Antibody Fv mutants against a DUF1902 domain-containing protein

The target, a DUF1902 domain-containing protein from Pseudomonadota: MPTGKMIHVKAIWDDEANVWVAESDDIPGLITEASGWERLMEKLRVLIPELLEANGMLEEGTESEIPFHLLGERRETIHYRAA

The starting Fv, with heavy (H:) and light (L:) chains each numbered sequentially: VH: QVQLVQSGAEVKKPGASVKVSCKAFGYTFTMHNIHWVRQAPGQGLEWVGWINPRNGKTNYAQKFQGRVTMTRDTSISTAYMELSRLRSDDTAVYYCARALSGDGNLTIWGQGTMVTVSS VL: DIQMTQSPSSVSASVGDRVTIACRASESIGNKLNWYQQRPGKAPQLLIYAASYVLSGVPSRFSGSGSGTDFTLTINSLQPEDFATYYCQQGNLKTSTFGGGTKLEIK

Backbone model:
Amino acid sequence: MPTGKMIHVKAIWDDEANVWVAESDDIPGLITEASGWERLMEKLRVLIPELLEANGMLEEGTESEIPFHLLGERRETIHYRAA
Amino acid sequence: QVQLVQSGAEVKKPGASVKVSCKAFGYTFTMHNIHWVRQAPGQGLEWVGWINPRNGKTNYAQKFQGRVTMTRDTSISTAYMELSRLRSDDTAVYYCARALSGDGNLTIWGQGTMVTVSS
Amino acid sequence: DIQMTQSPSSVSASVGDRVTIACRASESIGNKLNWYQQRPGKAPQLLIYAASYVLSGVPSRFSGSGSGTDFTLTINSLQPEDFATYYCQQGNLKTSTFGGGTKLEIK
């Protein structure tokens, strides 16, 4: 994984589990879930560097900025009765 | 340094319960699921379940449904596994382990807790 | 429930040999397959995740391959410290299952 490249993460709302499920083709092994968007962001801020490090993509002792893009998709149905 | 430290060995009678603790050090406890895995003497690894420490949600292997309860106390960064109605075939080393991601890739393991169930 | 069948259950080999361990899932699991090494008296240690991704710090003689239902761990040029038991494990957001293990013994 080249340092400095934008990491793309896609999150899809799972209606059965009531969580966001996040995955990324740019980070092998990244899959996680959270019930809210801000909680998902908190998890990703921790997991992304850890997975990059586990893959040997980060040098020890260096400081890096790791840009990532999180795109969420959630489909909903409104049940409405007109008067 | 990241580590998980478990409570000490237990000896129990059939029908009793046991509660094993797992204290986390060196990372934000609520950011990673904790899995429990057991290993009977001379046998392979058997997945028991996981807990999400942030919200307390759990999922258990079907074999343990109704007998296992996993909890946590976030104020002391500690996860617990309680197994009830113990039988002699529950004799095993019980490990806690931290998953790296949602695929249950267990990178950090506790030292194990021997639970012996004998009459 | 997903079942994981690991073969062989044991293998005898010499230092310098190449060893291959197989793991088969009862249904497709994509690449969601982990490999562990367990030395006697120790907790297991993760070697490989996502079928083929070797953890940083794991010797390069270890490799993993496969997808779907059939997976392989290969150890090239065995070293004395490699004599241990190896487990495959499938996992997803809900559940996990270990294979039965393969004991690698010195010939």
């Amino acid at each position: 994984m080249p340092t400095g490249k934008m990491i793309h993460v896609k999150a899809i709302w799972d209606d059965e589990a009531n969580v966001w499920v996040a995955e990324s083709d740019d980070i092998p092994g990244l899959i996680t879930e959270a019930s809210g968007w801000e909680r998902l962001m908190e998890k990703l801020r921790v997991l992304i560097p850890e997975l990059l490090e586990a893959n040997g993509m980060l040098e020890e002792g260096t400081e890096s900025e790791i840009p990532f893009h999180l795109l969420g998709e959630r489909r909903e149905t409104i049940h409405y009765r007109a008067a | 340094q990241v580590q998980l430290v478990q409570s000490g060995a237990e000896v129990k009678k059939p029908g009793a319960s046991v509660k094993v603790s797992c204290k986390a050090f060196g990372y934000t406890f609520t950011m990673h699921n904790i899995h429990w895995v057991r290993q009977a003497p001379g046998q392979g690894l058997e997945w028991v379940g996981w807990i999400n420490p942030r919200n307390g949600k759990t999922n258990y292997a079907q074999k343990f449904q109704g007998r296992v309860t996993m909890t946590r106390d976030t104020s002391i960064s500690t996860a617990y596994m309680e197994l009830s109605r113990l039988r002699s075939d529950d004799t095993a080393v019980y490990y806690c382990a931290r998953a790296l991601s949602g695929d249950g890739n267990l990178t950090i393991w506790g030292q194990g807790t021997m639970v012996t169930v004998s009459s | 429930d997903i079942q994981m069948t690991q073969s062989p259950s044991s293998v005898s080999a010499s230092v310098g040999d190449r060893v291959t361990i197989a793991c088969r899932a009862s249904e497709s699991i994509g690449n969601k397959l982990n490999w562990y090494q367990q030395r006697p008296g120790k907790a297991p240690q993760l070697l490989i995740y996502a079928a083929s991704y070797v953890l940083s710090g794991v010797p390069s003689r270890f490799s993993g391959s496969g997808s779907g239902t059939d997976f392989t761990l290969t150890i090239n040029s065995l070293q004395p410290e490699d004599f241990a038991t190896y487990y495959c494990q499938q996992g997803n957001l809900k559940t996990s299952t270990f294979g039965g293990g393969t004991k690698l013994e010195i010939k």

All structures and shifts in binding here are computed predictions, not measurements.

The best design so far serves as the reference, beginning with the starting Fv. In CDR-H2, H:Arg54 forms a salt bridge with target Glu42 and lies against Arg39, while H:Gly102 in CDR-H3 shares a backbone hydrogen bond with target Ile31. Does H:R54P + H:G102F raise binding?

Prediction: It doesn't; it lowers it sharply. No reliable bound structure emerges, and the two effects cannot be separated.

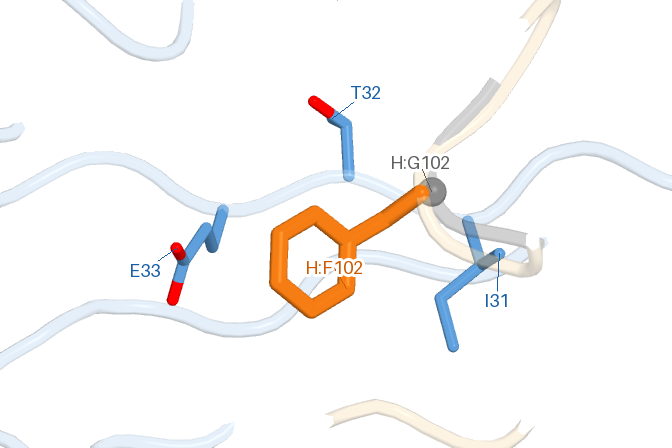
H:G102F beside target Ile31, Thr32 and Glu33, with the old residue gray, the new one orange and the target blue. The close-ups each come from a single predicted structure, whose polar contacts are dashed; a bond that most other predictions lack is treated as absent in the text.

H:Asn52 in CDR-H2 just grazes target Glu33 and Lys43. Does H:N52G enhance binding?

Prediction: No, it reduces binding. The mutant's placement is uncertain, and such faint original contacts do little to explain the loss.

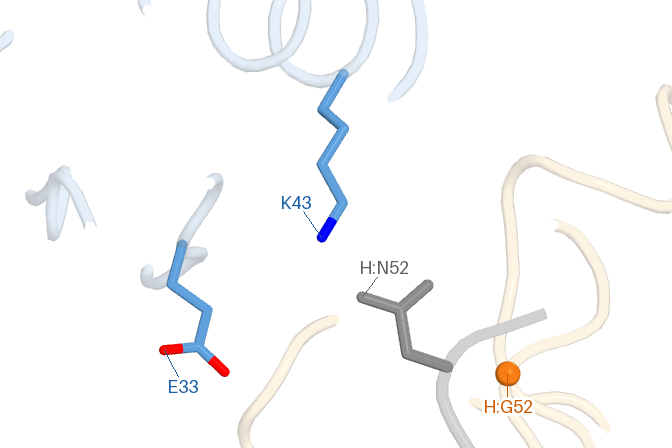
H:N52G with target Glu33 and Lys43.

L:Tyr53 in CDR-L2 rests on Pro28 in a target loop. What is the expected effect of L:Y53E on affinity?

Prediction: A large decrease. The complex cannot be modelled reliably, but a charged glutamate is probably a poor substitute for an aromatic ring against proline.

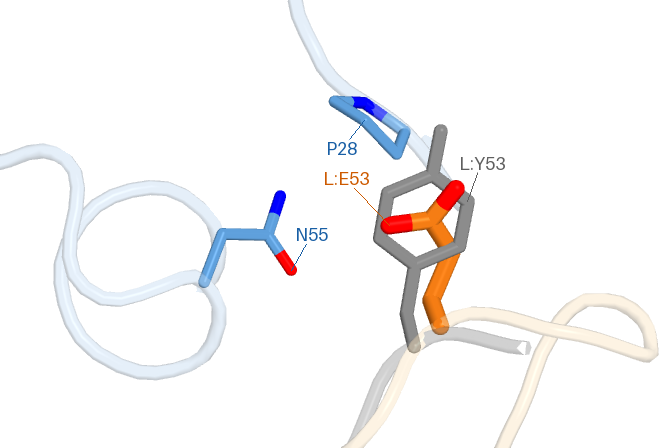
L:Y53E with target Pro28 and Asn55.

H:Ser101 in CDR-H3 hydrogen-bonds to the backbone of target Gly29, next to the Pro28 that L:Tyr53 covers. Would you say H:S101Q + L:Y53W raises binding?

Prediction: It doesn't; binding falls steeply, with no dependable arrangement of the partners. Both side chains grow, so crowding is possible at either site.

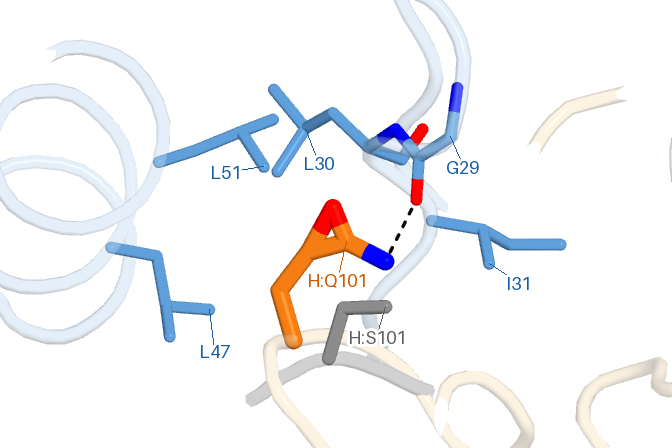
H:S101Q with target Gly29, Leu30, Ile31, Leu47 and Leu51.

H:Met31 in CDR-H1 lies along a target helix, touching Glu42, Lys43 and Val46. Does H:M31R strengthen binding?

Prediction: No, it greatly weakens it. The new contacts are uncertain, though a positive charge near target Lys43 may be unwelcome.

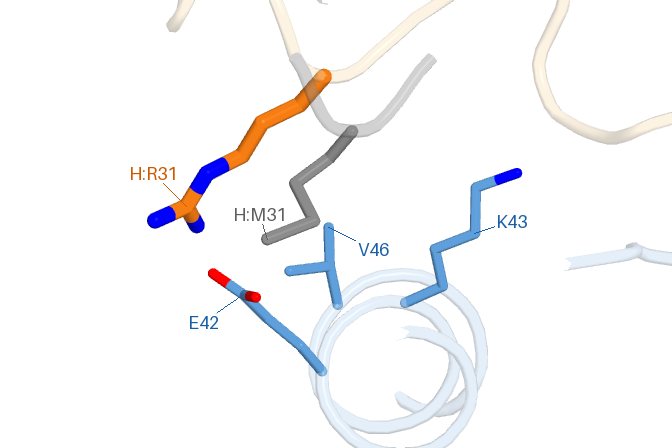
H:M31R with target Glu42, Lys43 and Val46.

H:M31D replaces that same methionine on the helix with a short, acidic residue. How is affinity expected to respond?

Prediction: With no shift to speak of, so the reference stays. H:Asp31 keeps only the contact with target Val46. A charge better suited to nearby Lys43 may offset the lost packing.

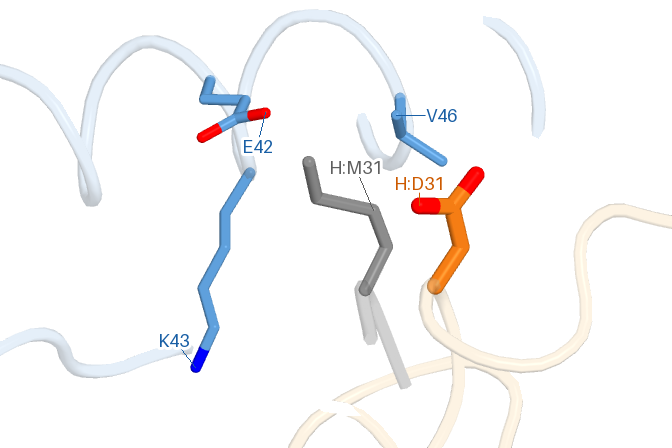
H:M31D with target Glu42, Lys43 and Val46.

H:His32 in CDR-H1 hydrogen-bonds to target Glu50, and L:Leu93 in CDR-L3 covers the target's strand residues Val21, Ile31 and Thr32. Does H:H32N + L:L93R raise binding?

Prediction: It doesn't; it lowers it greatly, leaving no trustworthy complex. A lost hydrogen bond, a charge on a largely nonpolar patch, or both could be responsible.

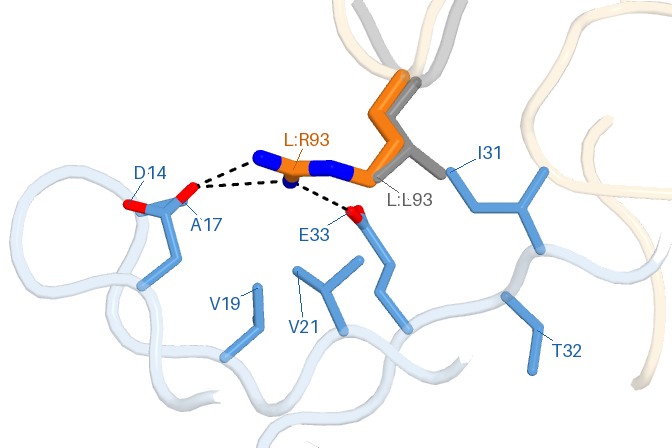
L:L93R among target residues including Val21, Ile31 and Thr32.

H:Arg54 pairs with target Glu42 but also presses against the like-charged target Arg39. Does H:R54Y enhance binding?

Prediction: Yes, it enhances binding, and this mutant becomes the reference. H:Tyr54 lies against target Arg39. Elsewhere, the H:Thr30 backbone gains a hydrogen bond to that arginine, and L:Lys32 gains a salt bridge with target Glu23. Keeping the contact without the repulsion probably outweighs losing the Glu42 pairing.

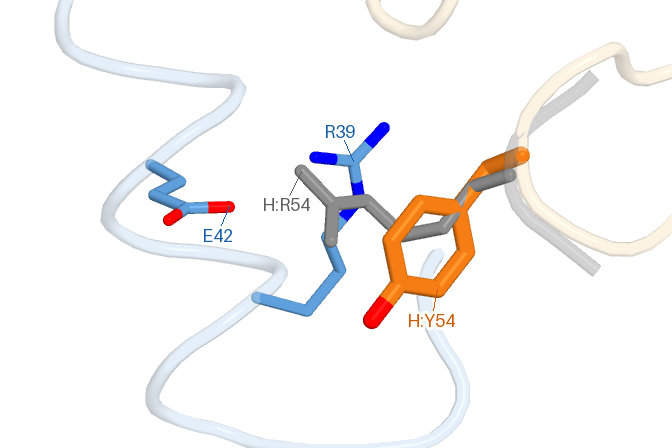
H:R54Y with target Arg39 and Glu42.

In the reference's CDR-H3, H:Arg98 now only brushes target Glu50, and H:Asn105 scarcely reaches target Gly29. What is the expected effect of H:R98Y + H:N105M on affinity?

Prediction: An increase, and both changes enter the reference. H:Tyr98 still hardly meets Glu50, but H:Met105 settles against target Leu51, and H:Ser101 adds a hydrogen bond to the backbone of target Ile31. The added nonpolar contact is a plausible contributor, although neither change is tested alone.

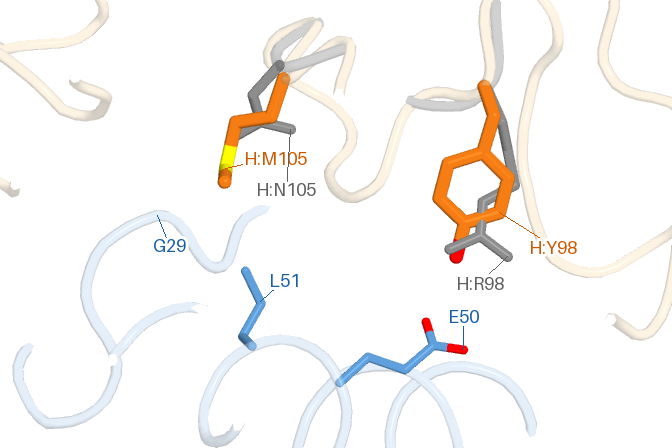
H:R98Y + H:N105M with target Gly29, Glu50 and Leu51.

H:Met31 still touches target Glu42, Lys43 and Val46, while H:Asn52 skims target Glu33. Would you say H:M31L + H:N52R raises binding?

Prediction: It doesn't; it lowers it sharply. H:Arg52 forms a salt bridge with target Glu33 but comes close to Lys43. H:Leu31 lacks the Lys43 contact, and H:Thr30 loses its bond to target Arg39. Repulsion and lost contacts may together cost more than the salt bridge returns.

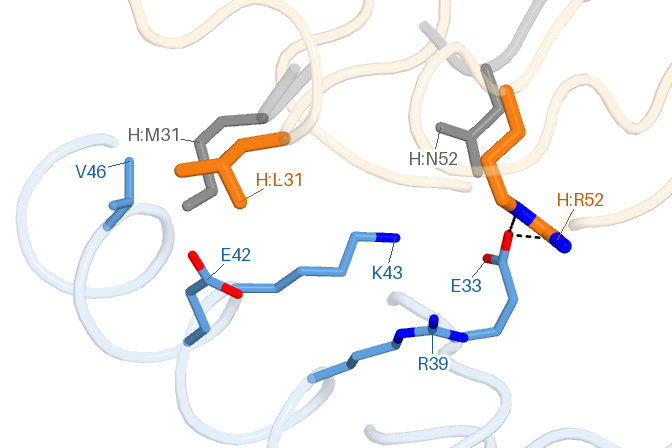
H:M31L + H:N52R with target Glu33, Arg39, Glu42, Lys43 and Val46.

L:Ala50 in CDR-L2 makes glancing contact with target Gly29. Does L:A50D improve binding?

Prediction: No, it greatly reduces binding. No reliable docking emerges, but a carboxylate so near the target loop might lose water without finding a partner.

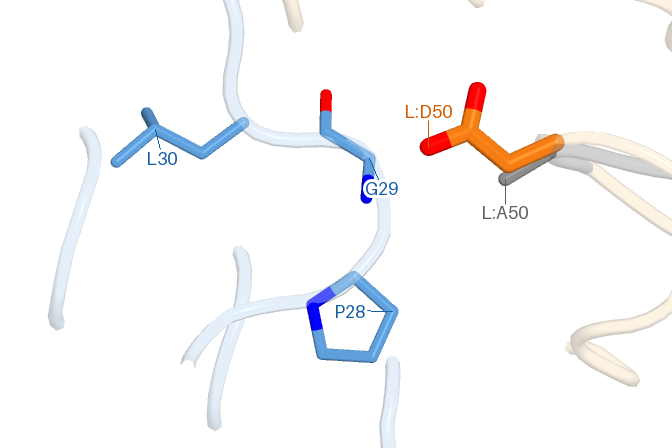
L:A50D, laid onto the reference's pose, with target Pro28, Gly29 and Leu30.

H:Tyr54 rests against target Arg39. What should H:Y54R do to affinity?

Prediction: Decrease it. The arginine again sits against Arg39, this time with no salt bridge to target Glu42. This supports the idea that the two positive charges are poor neighbours.

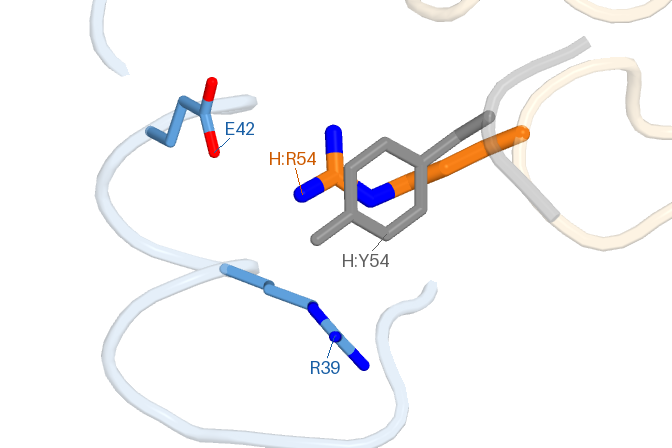
H:Y54R with target Arg39 and Glu42.

In CDR-L2, L:Leu55 touches target Ala54, and L:Ser56 hydrogen-bonds to it backbone to backbone. Does L:L55Y + L:S56H raise binding?

Prediction: It doesn't; binding is about flat, and the reference stands. L:Tyr55 still touches Ala54, while L:His56 keeps the backbone bond and adds contact with target Ala54 and Gly56. A bond that needs no particular side chain may help explain the tolerance.

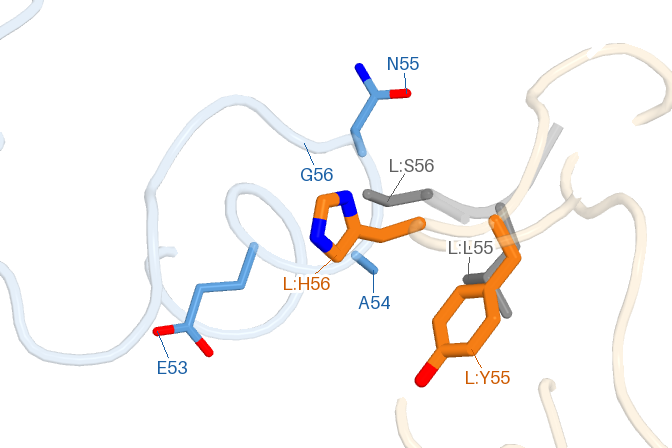
L:L55Y + L:S56H with target Glu53, Ala54, Asn55 and Gly56.

H:Leu100 in CDR-H3 nestles against Glu50 and Leu51 on the target helix. Does H:L100H enhance binding?

Prediction: No, it reduces binding by a wide margin. H:His100 touches both residues and hydrogen-bonds to the Glu50 backbone, but H:Ser101 loses its bond to target Ile31. A polar ring probably suits this spot less well than leucine and may unsettle its neighbour.

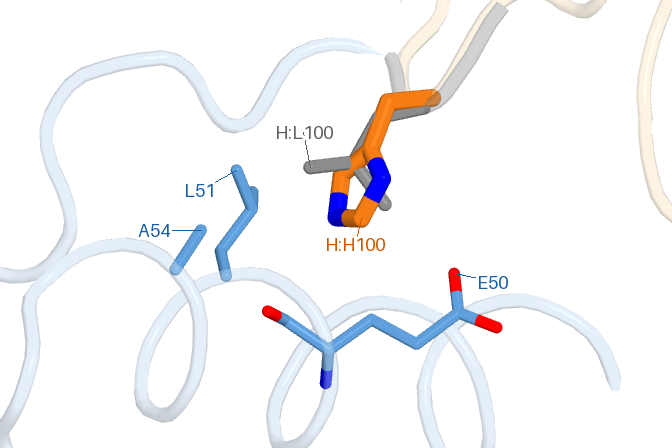
H:L100H with target Glu50, Leu51 and Ala54.

H:Asp103 in CDR-H3 lies against Ile31 on a target strand. How is affinity expected to respond to H:D103I?

Prediction: With an increase, making this mutant the reference. H:Ile103 contacts both target Gly29 and Ile31, although the salt bridge from L:Lys32 to target Glu23 disappears. A branched hydrocarbon likely matches this nonpolar surface better than a carboxylate does.

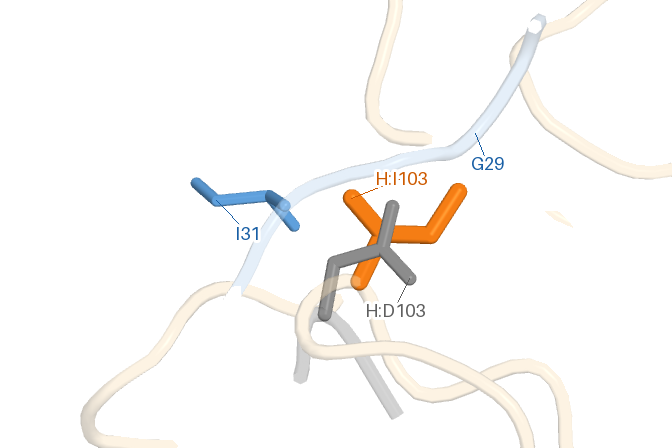
H:D103I with target Gly29 and Ile31.

H:Ser101 hydrogen-bonds to the target backbone at both Gly29 and Ile31. Would you say H:S101W raises binding?

Prediction: It doesn't; binding drops steeply. H:Trp101 gives up both bonds and leans on target Glu50, Leu51 and Ala54. H:Leu100 and H:Met105 lose touch with Leu51, and L:Leu93 with target Thr32. In exchange, H:Met105 reaches target Gly29, and L:Lys32 and L:Lys94 form salt bridges with target Glu23 and Glu16, respectively. The bulky ring seems to displace its neighbours from a site that fits a small hydroxyl.

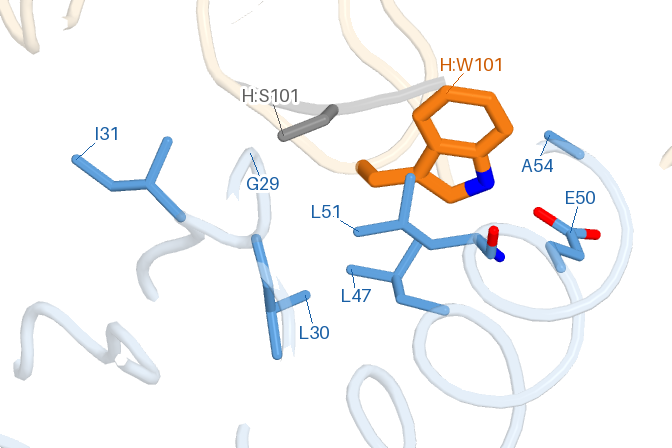
H:S101W among target residues including Gly29, Ile31, Glu50, Leu51 and Ala54.

H:Tyr98 only grazes target Glu50, while L:Leu93 covers target Val21, Ile31, Thr32 and Glu33. Does H:Y98R + L:L93F strengthen binding?

Prediction: No, binding is essentially unaltered, and the reference is kept. H:Arg98 makes no lasting target contact. L:Phe93 keeps target Val21 and Glu33 but trades Ile31 and Thr32 for Asp14 and Ala17. Salt bridges also appear from L:Lys32 to target Glu23 and from L:Lys94 to target Asp14. The gains and losses may roughly cancel.

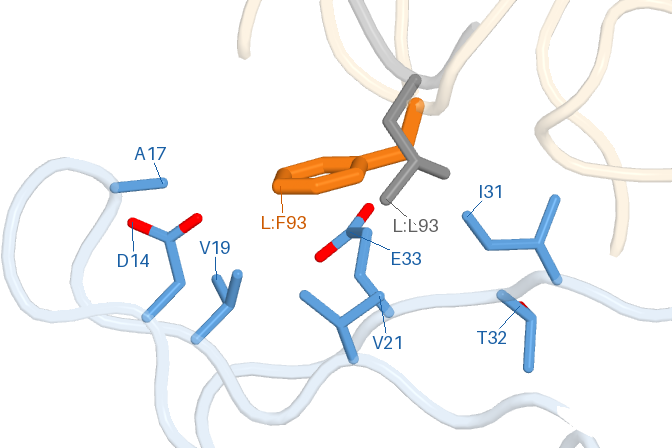
L:L93F among target residues including Asp14, Ala17, Val21, Ile31, Thr32 and Glu33.

The best design overall carries H:R54Y + H:R98Y + H:D103I + H:N105M and is predicted to bind far better than the start, with a confidently modelled interface. Its sequence: VH: QVQLVQSGAEVKKPGASVKVSCKAFGYTFTMHNIHWVRQAPGQGLEWVGWINPYNGKTNYAQKFQGRVTMTRDTSISTAYMELSRLRSDDTAVYYCAYALSGIGMLTIWGQGTMVTVSS VL: DIQMTQSPSSVSASVGDRVTIACRASESIGNKLNWYQQRPGKAPQLLIYAASYVLSGVPSRFSGSGSGTDFTLTINSLQPEDFATYYCQQGNLKTSTFGGGTKLEIK

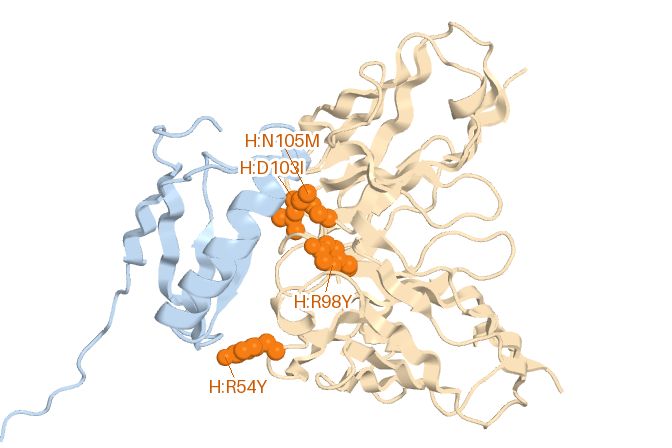
The whole final complex, with the target pale blue, the binder pale orange and the side chains that differ from the start as orange spheres.

What does this target want from a binder? The predictions favor a CDR-H3 that combines hydrogen bonds to the target backbone with nonpolar packing. The small H:Ser101 bonds to target Gly29 and Ile31, and H:Gly102 to Ile31. Around them, hydrophobic H:Leu100 and H:Met105 meet target Leu51, and H:Ile103 covers Gly29 and Ile31. Along the helix, the favored design sets an uncharged ring, H:Tyr54, against target Arg39 and keeps H:His32 bonded to target Glu50. Methionine and aspartate serve about equally at H:31.

On the light chain, the predictions favor keeping the aromatic L:Tyr53 on target Pro28, where the framework residue L:Tyr49 also lies while hydrogen-bonding to target Asn55. A nonpolar side chain at L:93 suits the strands around target Val21. Positions L:55, L:56 and H:98 look more tolerant, though each is varied only alongside another change.

The predictions disfavor arginine at H:31 or H:54 near the target's Lys43 and Arg39, acidic residues at L:50 or L:53, glycine at H:52, histidine at H:100 and bulk at H:101. An extra salt bridge or hydrogen bond does not ensure better predicted binding, especially when existing contacts are lost along the way.